# Fitting a nanobody to cytochrome C2, replacement by replacement

The surface this nanobody covers on cytochrome C2, from Alphaproteobacteria, brings together a loop near the start of the chain, the face of a helix and an acidic residue on a second loop. Every structure and binding verdict here comes from computation, and none from measurement.

Target sequence: MAIDRLDAGNKIFSLGVRYNGVVTTAGIVAEDLKADARGQATQILKTIDKVLSHFGTSKGRLLTASLWVSDIRHRAGVNEAWLEWVDQAALPTRATVEAKLADPAMLVEIQVSAAV

Starting nanobody: QVQLVETGGGLVQAGGSLRLSCATSGFILELFSLGWYRQAPGKERELVASIRRDGSTKYADSVKGRFTISRDNAKNTISLEMNSLKPDDTAVYYCNIDHGFFGPPENWGQGTQVTVSS

Predicted complex (target, then binder):
């Protein structure tokens, strides 16, 4: 089976990888870091849509989601964006934890996997 | 893999204009900030213009007001409109992903030569 990779344009990681019927995304962060946690999550989820679509799949086929928040109090705002976005007929497994992210202005980072 | 093909360079007299184009493939253009870089003989490659995912732009002081970067995500292209060209703009021009936080870009095309005569 071939491994199909969507390039992130750096030497560190792929933006997404497909292998054996499963796509895994990189951890995705927002571009506009001035937005609040809800706004950052909305941007991230839109980017995730595009990565999944590139591999021929969608949020209707999610398997797993990992969420890192800079402060657990951001979870409520992140959940607002999540509930507007997620397919209620296709809820993934999900873990949400607090962690320091790569930039202090990053409030949330999300990584998903999906079936193809 | 990332591929970048620059076109539109040439010889132009000072005060003239050129439009550079960059055809991209191997990545989802709309998910990245992009930039135009230039390298004059004996000098380091420098970023002259960048454009973010939301369309906002930044320019080096030496080109501000004269150069305009744009992107067309549907056509997988970015462009650099260069007006009021000066001999100091003579360089090979390259496009690339502008990652900022993730360090310098890696996959360079051949570039396109711009030569501005006095």
């Amino acid at each position: 089976m071939a491994i199909d990779r969507l390039d992130a344009g750096n030497k560190i990681f792929s933006l997404g990888v497909r292998y054996n019927g499963v796509v895994t995304t990189a951890g995705i962060v927002a571009e506009d870091l001035k937005a609040d946690a809800r706004g950052q999550a909305t941007q991230i989820l839109k980017t995730i849509d595009k990565v999944l679509s590139h591999f021929g799949t969608s949020k209707g086929r999610l398997l797993t989601a990992s969420l890192w928040v800079s402060d657990i109090r951001h979870r409520a705002g992140v959940n607002e964006a999540w509930l507007e976005w997620v397919d209620q007929a296709a809820l993934p497994t999900r873990a949400t934890v607090e962690a320091k992210l790569a930039d202090p202005a990053m409030l949330v980072e999300i990584q998903v996997s999906a079936a193809v | 893999q990332v591929q970048l093909v620059e076109t539109g360079g040439g010889l132009v007299q000072a005060g003239g204009s050129l439009r550079l184009s960059c055809a991209t493939s191997g990545f989802i253009l709309e998910l990245f900030s992009l930039g135009w870089y230039r390298q004059a003989p004996g000098k380091e490659r420098e970023l002259v213009a960048s454009i973010r995912r939301d369309g906002s732009t930044k320019y080096a002081d030496s080109v501000k007001g004269r150069f305009t970067i744009s992107r067309d995500n549907a056509k997988n292209t970015i462009s650099l409109e260069m007006n009021s060209l000066k001999p100091d703009d003579t360089a090979v021009y390259y496009c690339n992903i502008d990652h900022g936080f993730f360090g310098p870009p890696e996959n360079w095309g051949q570039g396109t030569q711009v030569t501005v005569s006095s």

Numbering runs sequentially along each chain, without an antibody numbering scheme. The nanobody, our binder, has three binding loops. At the start, CDR1 lies against the target helix at T47, K50 and H54, CDR2 meets target E31, and CDR3 runs along target G9 to F13. Each trial modifies the best design so far, the incumbent.

## Trial 1: F27M, L31A, F102L

Q: Binder F27 grazes target L6 and D7, L31 packs against target T47 and K50, and F102 rests on target F13. Do F27M, L31A and F102L improve predicted binding?

A: No, they make it worse, and the model cannot place the binder confidently. All three trim hydrophobic side chains, so lost packing is a plausible cause.

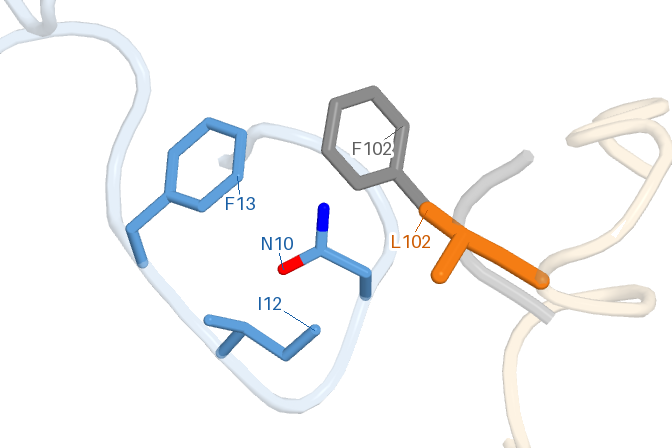
F102L, laid onto the earlier design's pose near target N10, I12 and F13, with the old side chain gray, the new one orange and target residues blue. Throughout, dashed lines are the polar contacts of just the one model drawn; the text follows the consensus of the predictions, so the two can differ.

## Trial 2: S33K, E106L

Q: Binder S33 brushes target E31, and E106 forms a salt bridge with target K11. Would the S33K, E106L variant bind less well than the incumbent?

A: No, it is predicted to bind about as well, and the incumbent stays. K33 finds no lasting partner, while L106 skims target D7 and G9 through K11. The salt bridge seems dispensable.

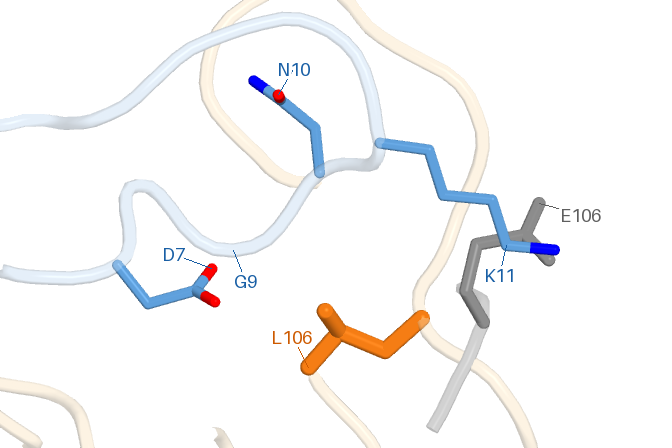
E106L beside target D7, G9, N10 and K11.

## Trial 3: F27N, R52Y, I97N

Q: Binder F27 and I97 lightly touch the target's first loop, while R52 makes a salt bridge and a hydrogen bond with target E31. With F27N, R52Y and I97N, would the binder hold on more firmly?

A: No, the prediction is a looser hold, with no reliable pose. Losing a positive charge beside the target glutamate could hurt, as could turning two hydrophobic residues polar.

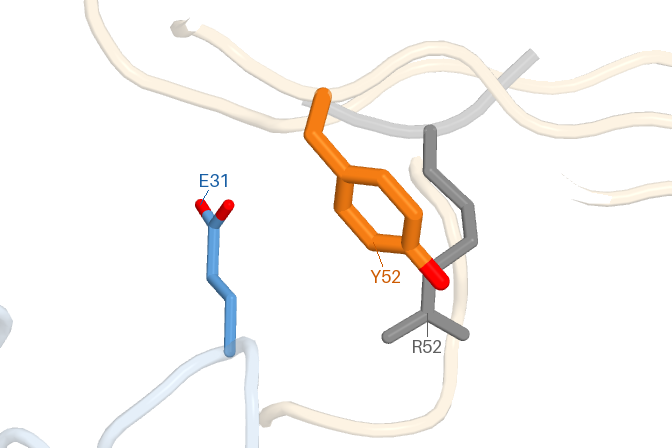
R52Y beside target E31.

## Trial 4: D54S, H99N, E106A

Q: Binder D54 grazes target E31, H99 packs and hydrogen-bonds at target G9, and E106 pairs with target K11. Is the D54S, H99N, E106A variant an improvement?

A: Yes, a predicted improvement, and it becomes the incumbent. A106 packs against target N10 and K11 and makes a backbone-to-backbone hydrogen bond with G9. N99 keeps its predecessor's hydrogen bond, and S54 still grazes target E31. Alanine may let the backbones approach, and serine removes a negative charge near a glutamate, but their contributions cannot be separated.

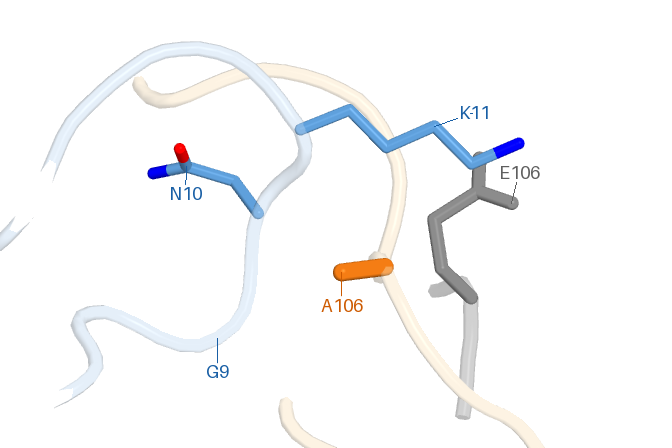
E106A beside target G9, N10 and K11.

## Trial 5: R53Y, I97T

Q: Binder R53 holds target E31 by a backbone hydrogen bond and a salt bridge, and also hydrogen-bonds to target T47. I97 skims target A8 and G9. Do R53Y and I97T improve predicted binding?

A: No, they weaken it. Y53 still packs and hydrogen-bonds at target E31, but the salt bridge and T47 link disappear. T97 gains a hydrogen bond to target G9 while binder A106 loses its own, apparently a poor trade overall.

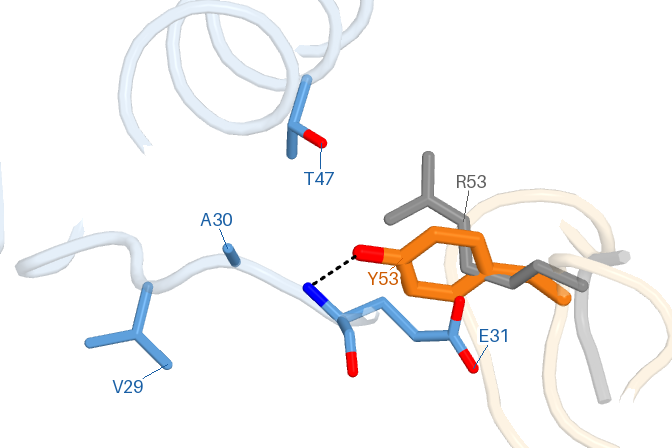
R53Y among target V29, A30, E31 and T47.

## Trial 6: F27V, E30Q, A106S

Q: Binder F27 brushes target L6 and D7, E30 forms a salt bridge with target K50, and A106 nestles against target G9 through K11. Would F27V, E30Q and A106S leave the binder worse off?

A: Yes, it is predicted to bind far less well, and no dependable pose emerges. Glutamine keeps glutamate's shape without its charge, making the lost K50 pairing one suspect among three.

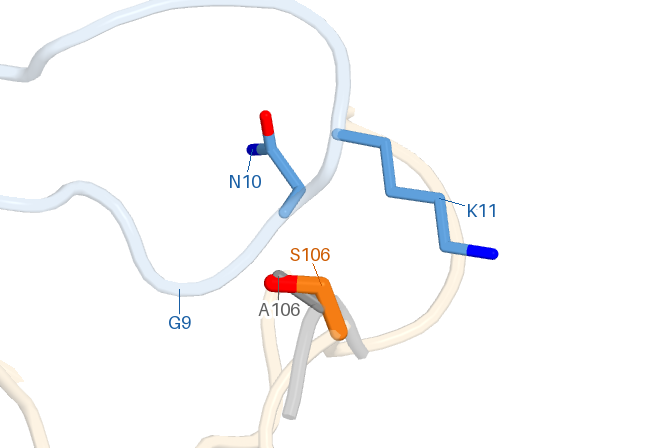
A106S beside target G9, N10 and K11.

## Trial 7: L29F, S33A

Q: Binder L29 has no persistent target contact, and S33 now hydrogen-bonds to target E31. With L29F and S33A, would the binder grip more firmly?

A: Yes, the computed grip is firmer, and both replacements carry forward. F29 makes no lasting contact either, and A33 only grazes target E31. The contacts do not explain the gain, though a better-supported CDR1 is conceivable.

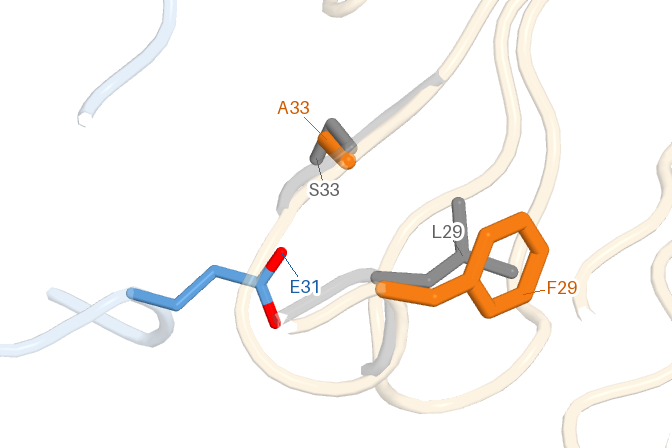
S33A and L29F, with target E31.

## Trial 8: F27Y, R53Q

Q: Binder F27 just reaches target D7, and R53 links target E31 and T47. Is the F27Y, R53Q variant an improvement on the incumbent?

A: No, the model calls it a large step backward. Y27 packs against target L6, Q53 retains the backbone bond to target E31, and binder R52 gains a hydrogen bond there. However, the T47 bond and binder E30's salt bridge to target K50 both vanish, suggesting a loosened hold on the helix.

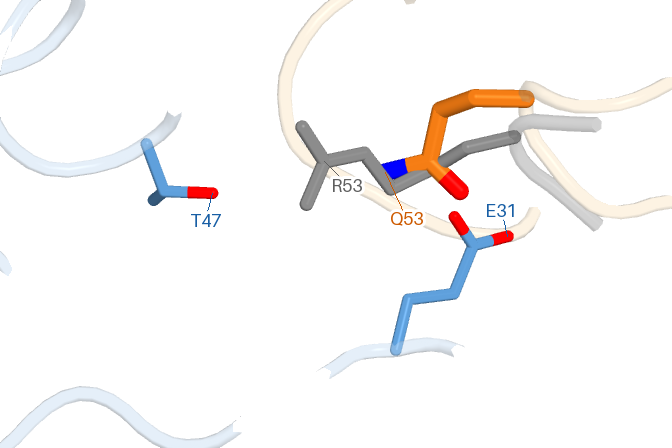
R53Q beside target E31 and T47.

## Trial 9: G26R, L31F

Q: Binder G26 skims target D7, and L31 sits against target T47 and K50. Do G26R and L31F improve predicted binding?

A: No, they make it much worse, leaving the pose uncertain. Phenylalanine may fit the helix poorly, or the loop may need glycine's flexibility.

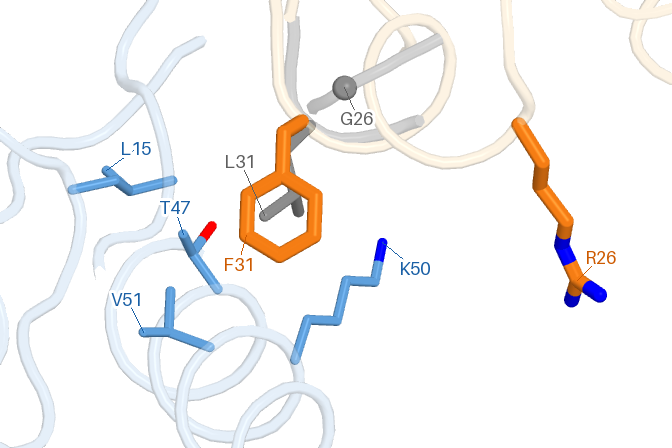
L31F and G26R, with target L15, T47, K50 and V51.

## Trial 10: L31P, R52W

Q: Binder L31 leans on target T47 and K50, and R52 now simply packs against target E31. Would the L31P, R52W variant bind less well?

A: Yes, far less well in the prediction, with no trustworthy placement. Proline shortens the side chain and constrains the backbone, while tryptophan puts uncharged bulk beside an acid. Either could disturb the fit.

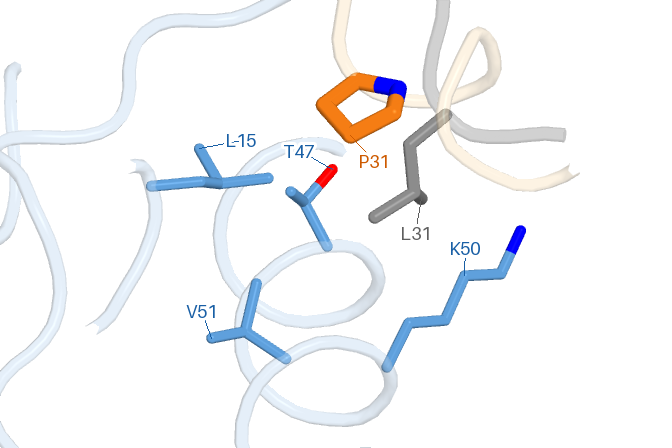
L31P near target L15, T47, K50 and V51.

## Trial 11: E30D, I97V, P104F

Q: Binder E30 pairs with target K50, I97 brushes target A8 and G9, and P104 grazes target N10. With E30D, I97V and P104F, would the hold be firmer?

A: No, it is expected to be much weaker, and the model settles on no clear pose. Aspartate keeps the charge but may fall short of the lysine, and losing proline may reshape CDR3.

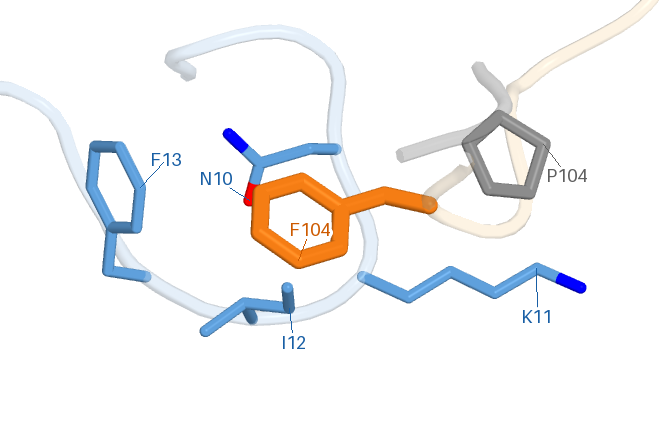
P104F, laid onto the earlier design's pose near target N10, K11, I12 and F13.

## Trial 12: F27Y, R53N

Q: Binder F27 lightly touches target D7, while R53 spans target E31 and T47. Is the F27Y, R53N variant an improvement?

A: No, it is a large predicted setback. N53 hydrogen-bonds to target E31 but misses T47. Y27 packs against target L6, and binder I97 against target G9. Meanwhile binder I28 leaves target L6 and H54, and binder V2 loses its backbone bond to target D7. Tyrosine may displace its neighbor, and asparagine may lack arginine's reach.

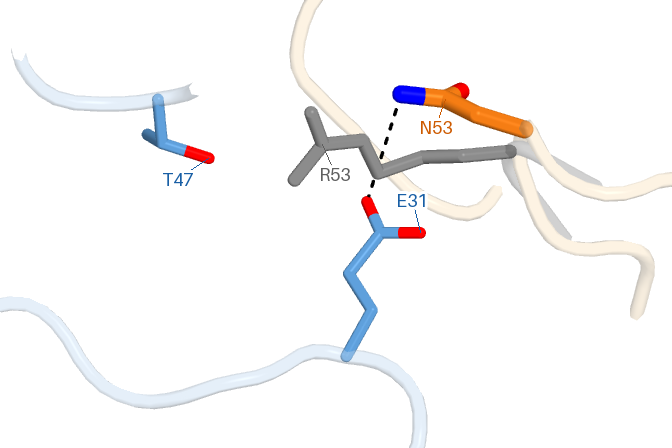
R53N beside target E31 and T47.

## Trial 13: F27Y, E30R

Q: Binder F27 grazes target D7, and E30 makes its salt bridge with target K50. Do F27Y and E30R improve predicted binding?

A: No, it falls sharply, and the binder cannot be placed with confidence. Arginine facing lysine would turn attraction into repulsion, although F27Y also appears in two earlier setbacks.

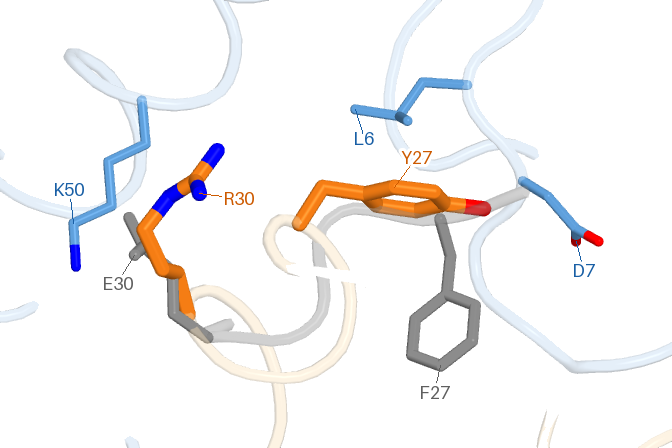
E30R and F27Y, with target L6, D7 and K50.

## Trial 14: I28S, L31M, R53K

Q: Binder I28 packs against target L6 and H54, L31 against target T47 and K50, and R53 bonds to target E31 and T47. Would I28S, L31M and R53K weaken binding?

A: Yes, greatly, according to the model, which finds no convincing pose. Serine gives up hydrophobic surface, and even the milder replacements alter residues that touch the helix.

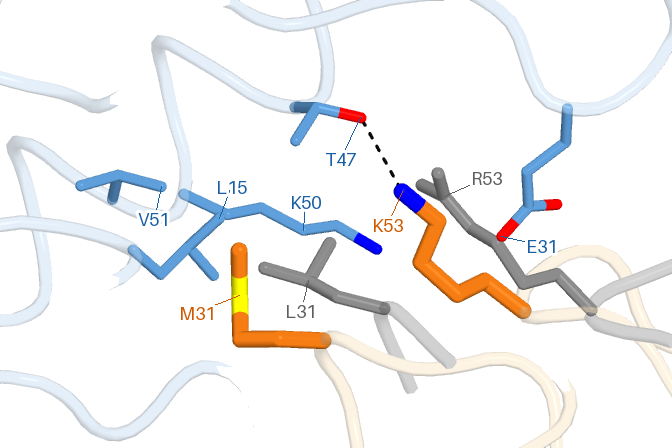
L31M and R53K, with target L15, E31, T47, K50 and V51.

## Trial 15: R52T, R53K

Q: Binder R52 and R53 both rest against target E31, and R53 also hydrogen-bonds to E31 and T47. With R52T and R53K, would the binder hold on more firmly?

A: No, less firmly in the prediction. Both new residues pack against target E31, and K53 keeps the backbone bond, but the T47 bond goes. Every modelled substitute at binder position 53 lacks that bond, hinting that arginine's long, branched tip matters beyond its charge.

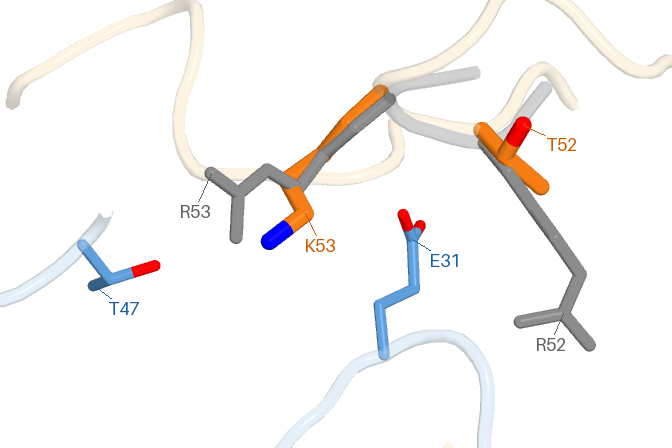
R53K and R52T beside target E31 and T47.

## Trial 16: I97N, N99H, P105Q

Q: Binder I97 skims target A8 and G9, N99 hydrogen-bonds to the G9 backbone, and P105 brushes target G9 and K11. Is the I97N, N99H, P105Q variant an improvement?

A: No, it is computed to be far worse. N97 bonds to target G9 and binder R53 regains its salt bridge, but H99 and Q105 have no lasting contacts. Binder V2 loses its bond to target D7, and binder F32 leaves target L15. A reshaped CDR3 may shift the whole binder.

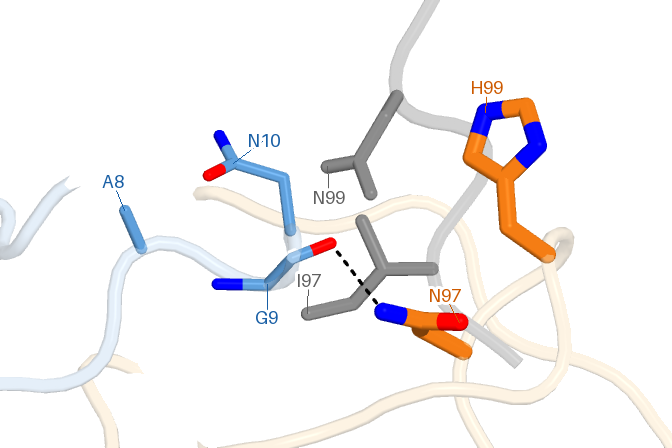
I97N and N99H beside target A8, G9 and N10.

## Trial 17: L31P, S54G

Q: Binder L31 packs against target T47 and K50, and S54 grazes target E31. Do L31P and S54G improve predicted binding?

A: No, they make it far worse, without a reliable pose. Every variant replacing binder L31 has lost its pose, pointing to a close leucine fit, though none changes that residue alone.

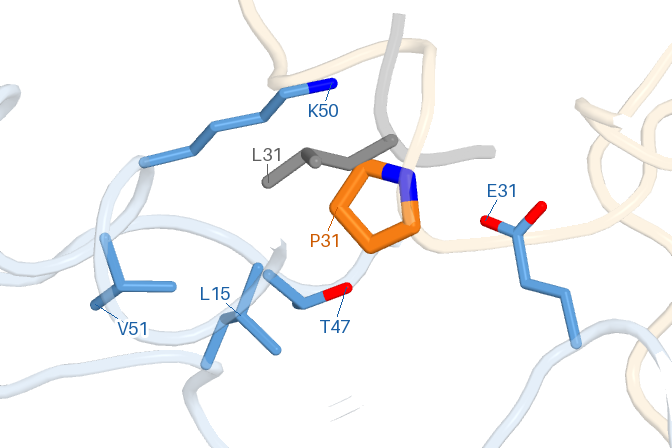
L31P near target L15, E31, T47, K50 and V51.

## Trial 18: D98L, G103I

Q: Neither binder D98 nor G103 touches the target consistently. Would the D98L, G103I variant bind less well than the incumbent?

A: No, it is predicted to bind better, and it takes over. L98 makes no steady contact, but I103 packs against target N10 and I12. Binder P104 now packs against target K11 and I12 and bonds backbone to backbone with K11. Binder F101 releases target D103 and M106, and binder F102 leaves target F13. CDR3 seems to trade those contacts for a closer fit along the loop, though L98 may contribute indirectly.

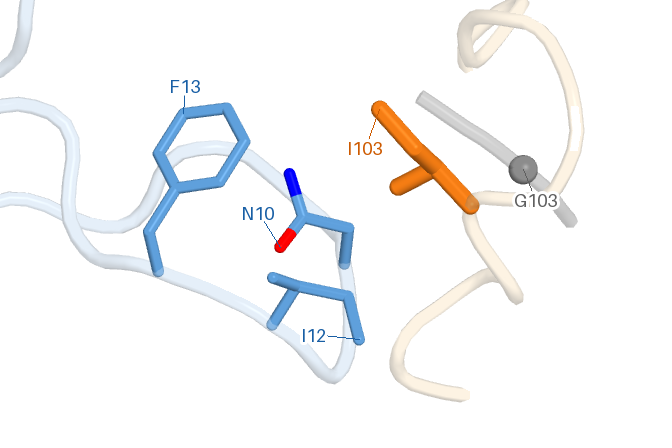
G103I beside target N10, I12 and F13.

## Trial 19: N99E, A106G

Q: Binder N99 now brushes target A8 through N10, while A106 packs against target G9 and N10 and bonds to the G9 backbone. With N99E and A106G, would the hold be firmer?

A: No, the predicted hold weakens. E99 finds no stable partner, and G106 keeps the backbone bond without the packing. Binder F101 regains target D103 and binder I103 reaches target F13, but binder P104 loses its hold on target K11 and I12. Glycine's flexibility or the added charge may unsettle CDR3.

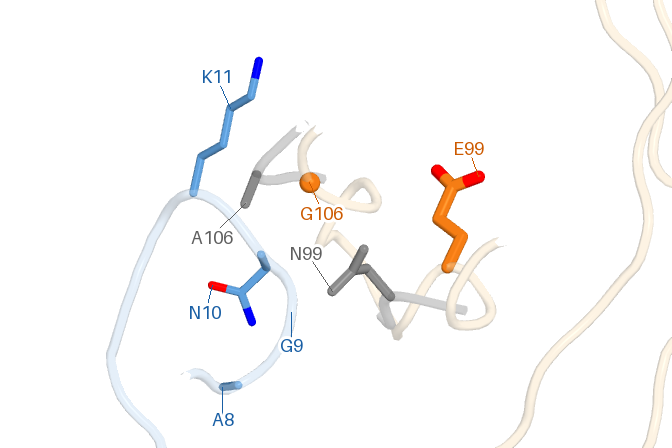
A106G and N99E beside target A8, G9, N10 and K11.

## What this target wants

The best design comes from trial 18 and carries L29F, S33A, D54S, D98L, H99N, G103I and E106A. It is predicted to bind far better than the starting nanobody, with a confidently modelled interface.

Final nanobody: QVQLVETGGGLVQAGGSLRLSCATSGFIFELFALGWYRQAPGKERELVASIRRSGSTKYADSVKGRFTISRDNAKNTISLEMNSLKPDDTAVYYCNILNGFFIPPANWGQGTQVTVSS

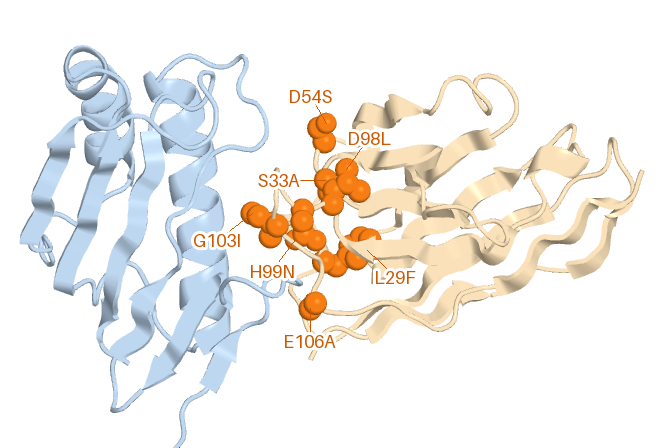
The final complex, with the target pale blue, the binder pale orange and side chains that differ from the start shown as orange spheres.

Along the helix, the predictions favor hydrophobic packing beside a charge pair: binder I28 against target L6 and H54, L31 against target T47 and K50, and E30 pairing with target K50. Binder R53 links target E31 to T47, with R52 packing alongside.

On the target's first loop, they favor close backbone contact and nonpolar side chains. Binder V2, A106 and P104 hydrogen-bond through their backbones to target D7, G9 and K11, respectively. Binder I103 covers target N10 and I12, and F32 rests on target A8 and L15. A salt bridge to target K11 appears unnecessary.

The predictions argue against replacing binder F27, E30, L31 or R53, even with similar residues, and against stripping the methyl group from A106. Because every trial combines replacements, these patterns are firmer than the verdict on any single position.